The target is the bacterial copper chaperone PCu(A)C: MKRLSFFLIFFSLIASGNANAHIEVSNSWARLIPNGMGALFLEIQNSHSEPDILIKASSPNAKSVMIHKTERKNNITSMQHLMKGINIPANGNISLKPGSYHIMLSGLDKSLELGDKIEVTLEFNKNKSITVQPVLKIKPPIYN

The starting binder is a nanobody, numbered sequentially along its chain: EVQLVESGGGLVQAGGSLRLSCVASGIDVEKSFLAWYRQPPGNERDWVATIWEGSINYADSVKGRFTVSRDNAKNTLYLQMNSLEPEDTATYYCWDAMLIIWGQGTLVTVSS

Computed backbone of the complex, before any changes:
């Protein structure tokens, strides 16, 4: 008396709502600046048909994280703290790069060295937060 | 066009003083993240001081001897160097941290 019950388990592939993030972040890196400072650069791609906002950033490795824009107005370049964040266009992208948008980190652990990774969490108005691990890569360049 | 132009370097005896200037054009010194660096002969550039808004920070090797200030009306950053030592011999550079722009440098030679 041996009953082989073939249980066909129907795994419903519930396509769980880890659907592709509408916001993608890539090419993250940070410049290590002396006295516990850093400048974070990265690319943000928004494949959603609605705009979003990068409203703030945070890091357990830093005491303060602030979003800035370098602006040129009347032939004068200056930095501006973006208290309302960065608008991310629908079906578009934003580059955080030297001379443009950037994220300032202050109060970094002084033991951090070139080649170390830090953790930065980006908060968006409409999309889930994204955490990146930028590498501390570059001392200031010696050449112009 | 953005430029940083350092001046005020020269030969000075140990214990002496110099004031370096960094005249900026195309940027607003008051609203910029600026720094002084120095490059001793045959070595890499070393950080000296940083100024951002009301916050000024110094390398341990220059604390108490060097002072950073700004003259916003002249759009100029200063480095006052007192109690100079032969180890302070270097080319001194003004730097904008966000634009990643260097000045041409000014040579300081401190003789013993």
């Amino acid at each position: 008396m041996k009953r082989l019950s073939f249980f066909l388990i129907f795994f419903s592939l519930i396509a769980s709502g880890n659907a592709n993030a509408h916001i993608e972040v890539s090419n993250s890196w940070a410049r290590l600046i002396p006295n516990g400072m850093g400048a974070l650069f990265l690319e943000i791609q928004n494949s959603h048909s609605e705009p979003d906002i990068l409203i703030k950033a945070s890091s357990p490795n830093a005491k303060s994280v602030m979003i800035h824009k370098t602006e040129r107005k009347n032939n004068i370049t200056s930095m501006q703290h973006l208290m309302k964040g960065i608008n991310i266009p629908a079906n578009g992208n934003i580059s955080l790069k030297p001379g443009s948008y950037h994220i300032m980190l202050s109060g970094l652990d002084k033991s951090l060295e070139l080649g170390d990774k830090i953790e930065v969490t980006l908060e968006f108005n409409k999309n889930k937060s994204i955490t990146v691990q930028p590498v501390l890569k570059i001392k200031p360049p010696i050449y112009n | 066009e953005v430029q940083l132009v350092e001046s005020g370097g020269g030969l000075v005896q140990a214990g002496g003083s110099l004031r370096l200037s960094c005249v900026a054009s195309g940027i607003d010194v008051e609203k910029s993240f600026l720094a002084w660096y120095r490059q001793p002969p045959g070595n890499e550039r070393d950080w000296v001081a940083t100024i951002w808004e009301g916050s000024i920070n110094y390398a341990d090797s220059v604390k108490g001897r060097f002072t950073v200030s700004r003259d916003n009306a002249k759009n100029t950053l200063y480095l006052q160097m007192n109690s100079l030592e032969p180890e302070d011999t270097a080319t001194y550079y003004c730097w904008d941290a966000m634009l990643i722009i260097w000045g041409q440098g000014t040579l300081v030679t401190v003789s013993s």

All structures and binding outcomes here come from computation, and none has been measured.

What happens when the binder takes p.Lys31Ala in CDR1 and p.Trp52Asn in CDR2?

Prediction: The mutant scores below the parent sequence, here the starting design, and has no reliable docking position. Lys31 lay against target Ser78 and made a backbone hydrogen bond with Met79, while Trp52 covered target His68 and Met79. Shrinking both side chains probably removes too much packing surface.

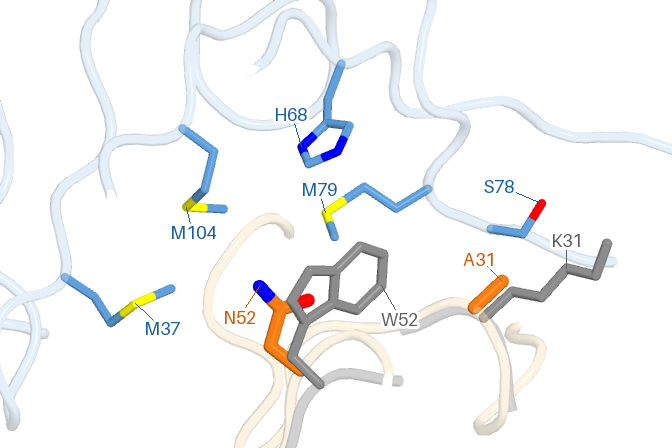
p.Lys31Ala and p.Trp52Asn near target His68, Ser78 and Met79, with old side chains gray, new ones orange and target residues blue. Throughout, dashed lines are the polar contacts of just the one model drawn; the description keeps to bonds found in a majority of the models.

How do p.Ala97Gly and p.Ile100Thr, both in CDR3, fare?

Prediction: The pair is harmless but no help, so the parent sequence stays. Gly97 gains a backbone hydrogen bond to target Arg31. Ile100 rested on target Arg31 and Pro141, whereas Thr100 only grazes Arg31, so gain and loss may cancel.

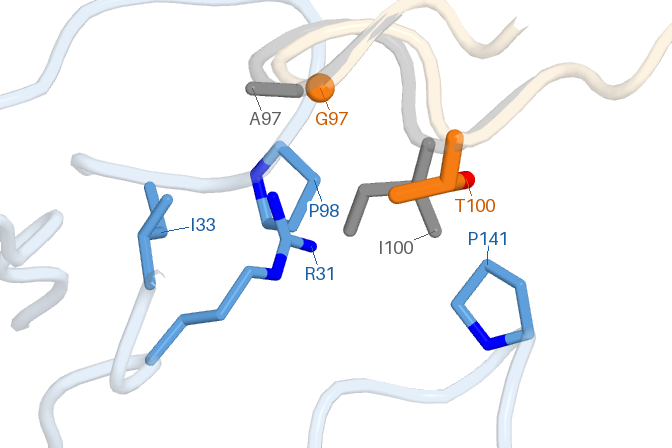
p.Ile100Thr and p.Ala97Gly beside target Arg31, Ile33 and Pro141.

What about p.Phe33Leu in CDR1 with p.Ala97Ser?

Prediction: This mutant scores level with the parent sequence and is not kept. Phe33 met target Met37 and Met104, and Leu33 meets target Ile33 and Met37, apparently trading one hydrophobic contact for another. Ser97, like alanine, hardly reaches the target.

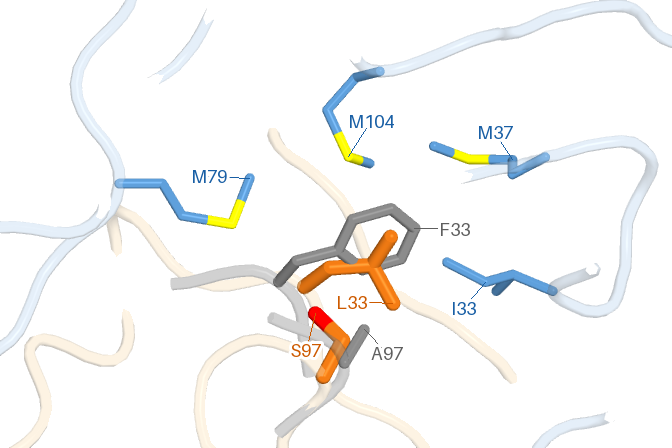
p.Phe33Leu and p.Ala97Ser with target Ile33, Met37 and Met104.

Where does p.Lys31Val with p.Met98Gln land?

Prediction: It lands below the parent sequence, with no dependable model of the complex. In CDR3, Met98 nestled among target Ala39, Met79, His102 and Met104. A polar amide may suit that largely hydrophobic patch poorly, though valine could also disturb the binder's contact with target Ser78 and Met79.

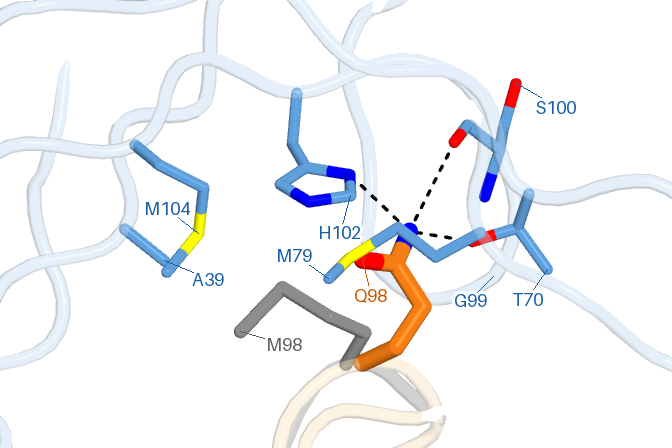
p.Met98Gln among target Ala39, Met79, His102 and Met104.

What do p.Gly26Asn in CDR1 and p.Met98Ile do?

Prediction: The combination is helpful and becomes the parent sequence. Asn26 keeps glycine's backbone hydrogen bonding to target Thr77. Ile98 holds on to target Met79 and His102 but lets go of Ala39 and Met104. These contacts don't explain the gain, although a stiffer, branched side chain at 98 might help settle the loop.

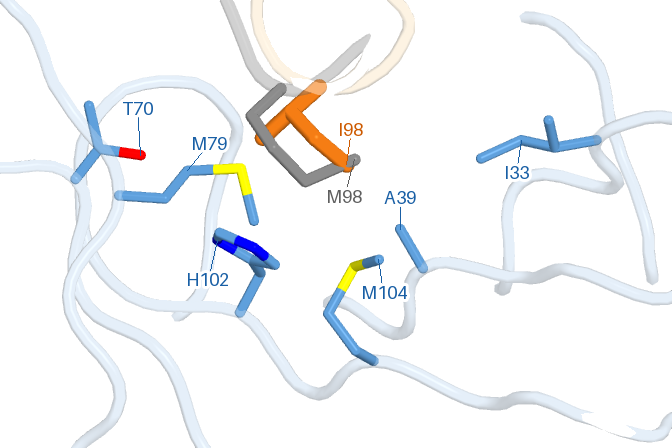
p.Met98Ile facing target Ala39, Met79, His102 and Met104.

How does the binder respond to p.Ala97Gly with p.Ile98Phe?

Prediction: The mutant falls far below the parent sequence, and its placement becomes uncertain. Gly97 was tolerated in an earlier pairing, which casts suspicion on Phe98. Its rigid ring may not fit where isoleucine sat against target Met79 and His102.

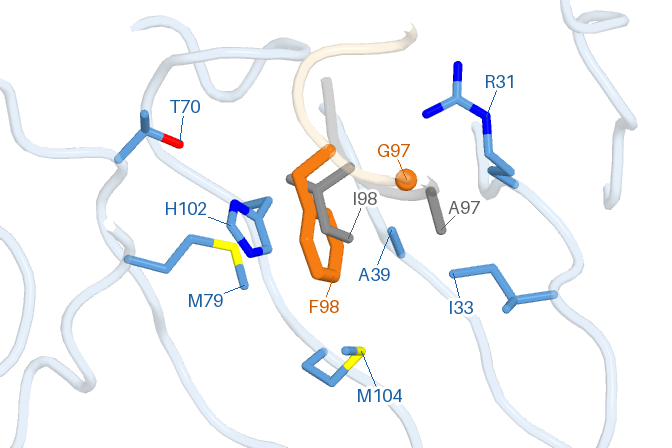
p.Ile98Phe and p.Ala97Gly near target Arg31, Met79 and His102.

What comes of p.Trp52Phe and p.Ala97Val?

Prediction: This mutant scores above the parent sequence, and both changes are carried forward. Trp52 was lying on target Met79 and Met104, and the smaller Phe52 adds Met37. Methionine packs well against aromatic rings, so a better fit in this cluster is plausible. Val97 only brushes target Arg31, while the binder's Trp47 picks up target Ile33 and its Thr50 hydrogen-bonds to target Asn35.

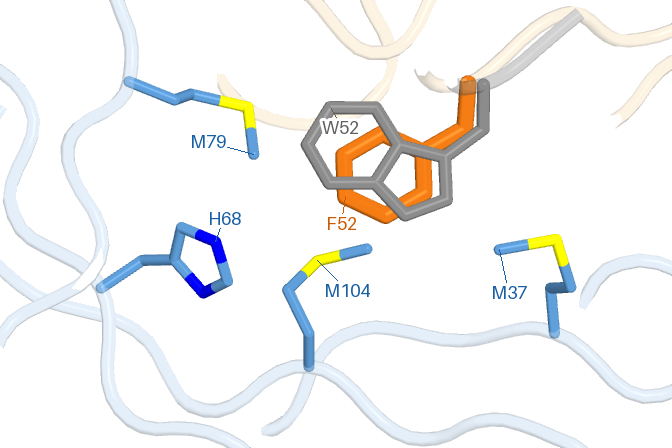
p.Trp52Phe among target Met37, Met79 and Met104.

And p.Asn26Thr with p.Lys31Leu?

Prediction: The result is neutral, leaving the parent sequence in place. Thr26 loses asparagine's hydrogen bond to target Asn75 but stays paired with the Thr77 backbone. Leu31 reproduces lysine's contacts with target Ser78 and Met79, which suggests that the positive charge is dispensable.

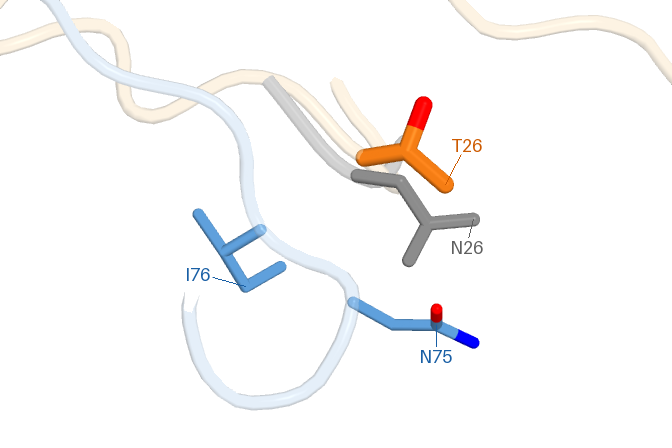
p.Asn26Thr next to target Asn75 and Ile76.

What is the effect of p.Asn57Ile in CDR2 plus p.Ile98Arg?

Prediction: The pair is very harmful, and the model cannot place the binder with confidence. Asn57 had leaned on target Asn35, a polar neighbor for isoleucine. Arg98 would bring a long, charged side chain to target Met79 and His102, where burying it is likely to be costly. Either change could contribute.

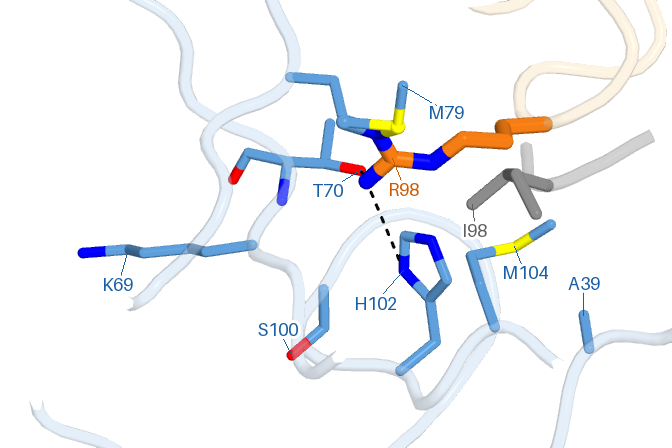
p.Ile98Arg near target Met79, His102 and Met104.

How do p.Asn57Lys and p.Ile100Pro compare with the parent sequence?

Prediction: They score far above it, and this mutant takes its place. Lys57 rests on target Asn35, as asparagine did. Position 100 moves from target Pro98 to Arg31, and the binder's Val97 gains a backbone hydrogen bond to that arginine. Proline restricts the backbone and may hold CDR3 in a shape that suits Arg31, but the lysine's share cannot be separated out.

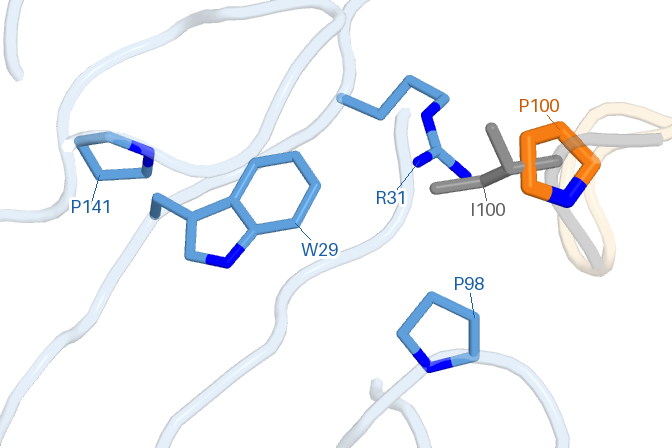
p.Ile100Pro with target Arg31 and Pro98.

What follows from p.Glu53Asn in CDR2 and p.Val97Asp?

Prediction: The mutant drops far below the parent sequence. Glu53 only skimmed target Met66 and His68, and Asn53 makes no lasting contact. Asp97 keeps the backbone bond to target Arg31 but no longer packs against it, and the binder's Trp47 and Trp95 lose their hold on target Ile33. A carboxylate might seem a natural partner for arginine, yet here it probably disrupts a hydrophobic cluster.

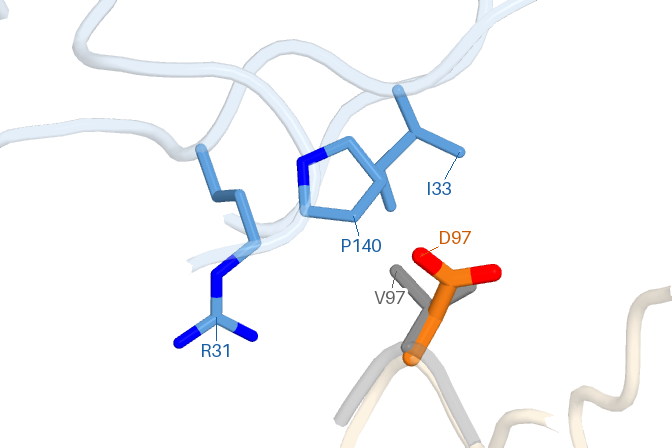
p.Val97Asp beside target Arg31 and Ile33.

What if the changes are p.Thr50Ser in CDR2 and p.Leu99Tyr in CDR3?

Prediction: Together they are harmful. Ser50 gives up a faint contact with target Ile33, and Tyr99 sits on target Thr77 just as leucine did. The larger ring gains no new partner, but the contacts offer no clear reason for the decline.

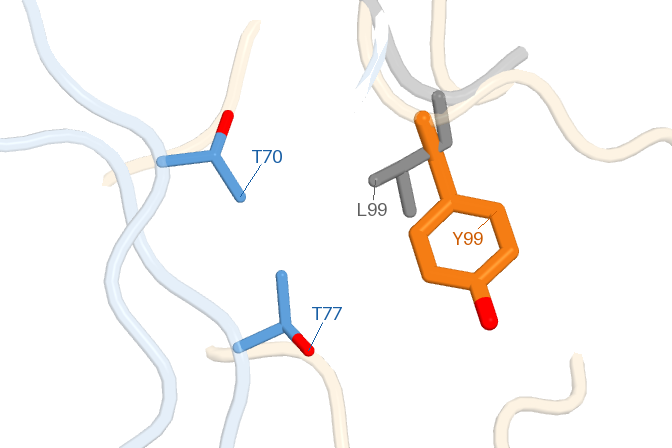
p.Leu99Tyr near target Thr70 and Thr77.

How does p.Asn26Gln do alongside p.Glu53Asn?

Prediction: The mutant is on a par with the parent sequence and is set aside. The longer Gln26 keeps target Asn75 and Thr77 and adds a hydrogen bond to Arg72, with no net benefit. Asn53 is tolerated here, pointing to Asp97 as the likelier cause of the earlier drop.

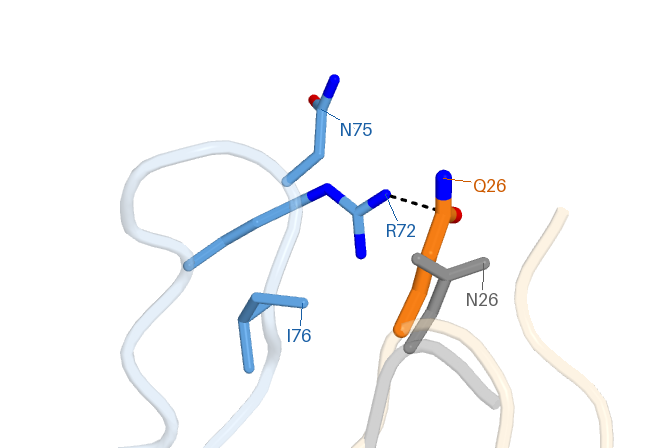
p.Asn26Gln with target Arg72, Asn75 and Ile76.

What do p.Val97Ile and p.Pro100Gly bring?

Prediction: This pair scores below the parent sequence. Ile97 preserves valine's contacts with target Arg31 and Ile33, while Gly100 scarcely reaches Arg31. Losing proline's packing and stiffness is a reasonable explanation, although the bulkier isoleucine may also matter.

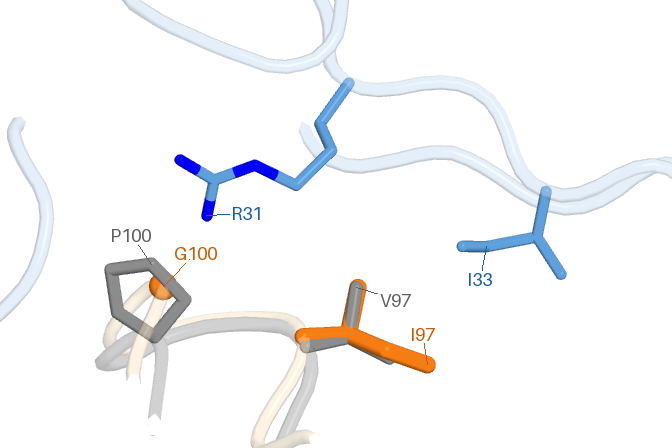
p.Val97Ile and p.Pro100Gly beside target Arg31 and Ile33.

What happens with p.Val97His and p.Ile98Trp?

Prediction: These changes are very harmful. Trp98 spreads over target Ala39, Met79, His102 and Met104 and bonds to the Gly99 backbone, but it loses isoleucine's backbone bond to target Arg31. His97 stops packing against that arginine, and the binder's Trp47 and Trp95 come away from target Ile33. The two rings seem to widen one contact at the expense of its neighbors.

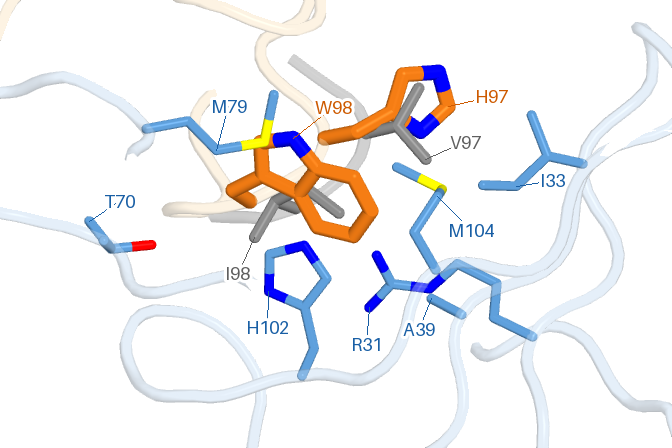
p.Ile98Trp and p.Val97His among target Arg31, Ile33, Met79 and His102.

How about p.Thr50Ser with p.Glu53Trp?

Prediction: The pair is harmless, with no gain to carry forward. Ser50 hydrogen-bonds to target Asn35, and Trp53, for all its size, only grazes target Met79. Since serine is tolerated here, Tyr99 looks the likelier problem in the earlier mutant that shared it.

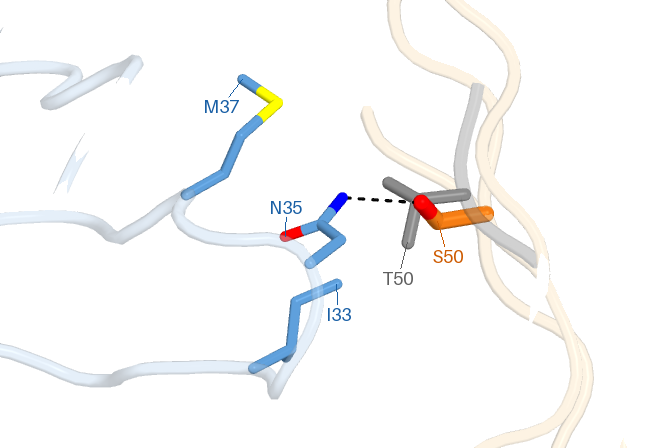
p.Thr50Ser near target Ile33, Asn35 and Met37.

Where do p.Asn26Gly and p.Pro100Gly leave the design?

Prediction: They leave it below the parent sequence. Gly26 still bonds to the backbone of target Thr77 but no longer touches Asn75, and Gly100 again falls away from target Arg31. Both mutants with Gly100 lose ground, which supports a role for proline without isolating it.

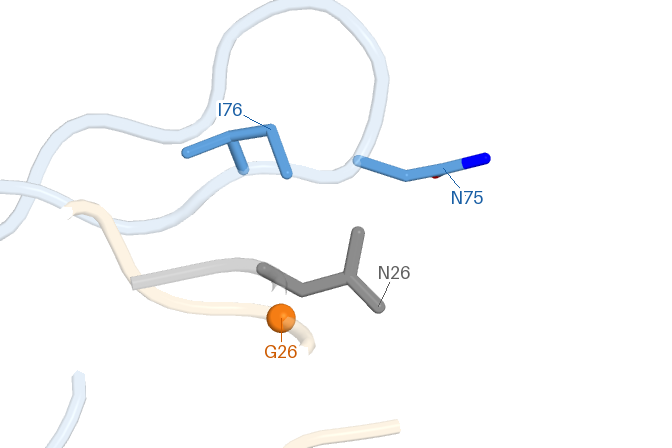
p.Asn26Gly next to target Asn75 and Ile76.

What is the outcome of p.Asn26Ile with p.Leu99Phe?

Prediction: The combination is harmful. Ile26 keeps the backbone pairing with target Thr77 but loses Asn75, and Phe99 simply takes leucine's place on Thr77. Both aromatic residues tried at 99 appear in lower-scoring mutants, so a ring may sit poorly there.

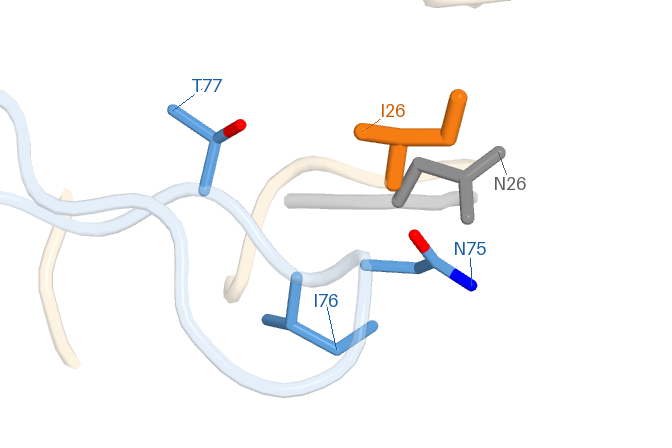
p.Asn26Ile beside target Asn75, Ile76 and Thr77.

The best design carries p.Gly26Asn, p.Trp52Phe, p.Asn57Lys, p.Ala97Val, p.Met98Ile and p.Ile100Pro. It is predicted to be far better than the start, with a confidently modelled interface.

Its sequence is: EVQLVESGGGLVQAGGSLRLSCVASNIDVEKSFLAWYRQPPGNERDWVATIFEGSIKYADSVKGRFTVSRDNAKNTLYLQMNSLEPEDTATYYCWDVILPIWGQGTLVTVSS

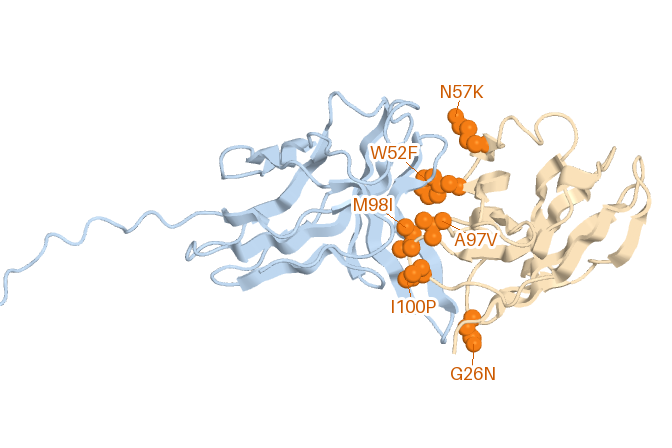
The final complex, with the target pale blue, the binder pale orange and the side chains that differ from the start as orange spheres.

For this target, the predictions favor backbone pairing in CDR1 combined with compact hydrophobic packing. Binder residues 26 and 28 hydrogen-bond to the backbone of target Thr77, and residue 31 to that of Met79. Position 26 accepts Asn, Gln or Thr, and position 31 accepts Lys or Leu. The target's Met37, Met79 and Met104 suit hydrophobic partners, supplied by the binder's Phe33 and Phe52, while its Lys57 rests on target Asn35.

In CDR3, the predictions favor modest, nonpolar side chains. These are Val97 on target Arg31 and Ile33, Ile98 on target Met79 and His102, Leu99 on target Thr77, and Pro100 on target Arg31. The binder's Trp47 and Trp95 complete the packing around target Ile33, and its positions 50 and 53 look tolerant.

Because the changes came in pairs, the warnings are inferences. The predictions disfavor Asp or His at binder position 97, polar, charged or aromatic residues at 98, aromatic rings at 99, glycine at 100, and shrinking 31 and 52 together.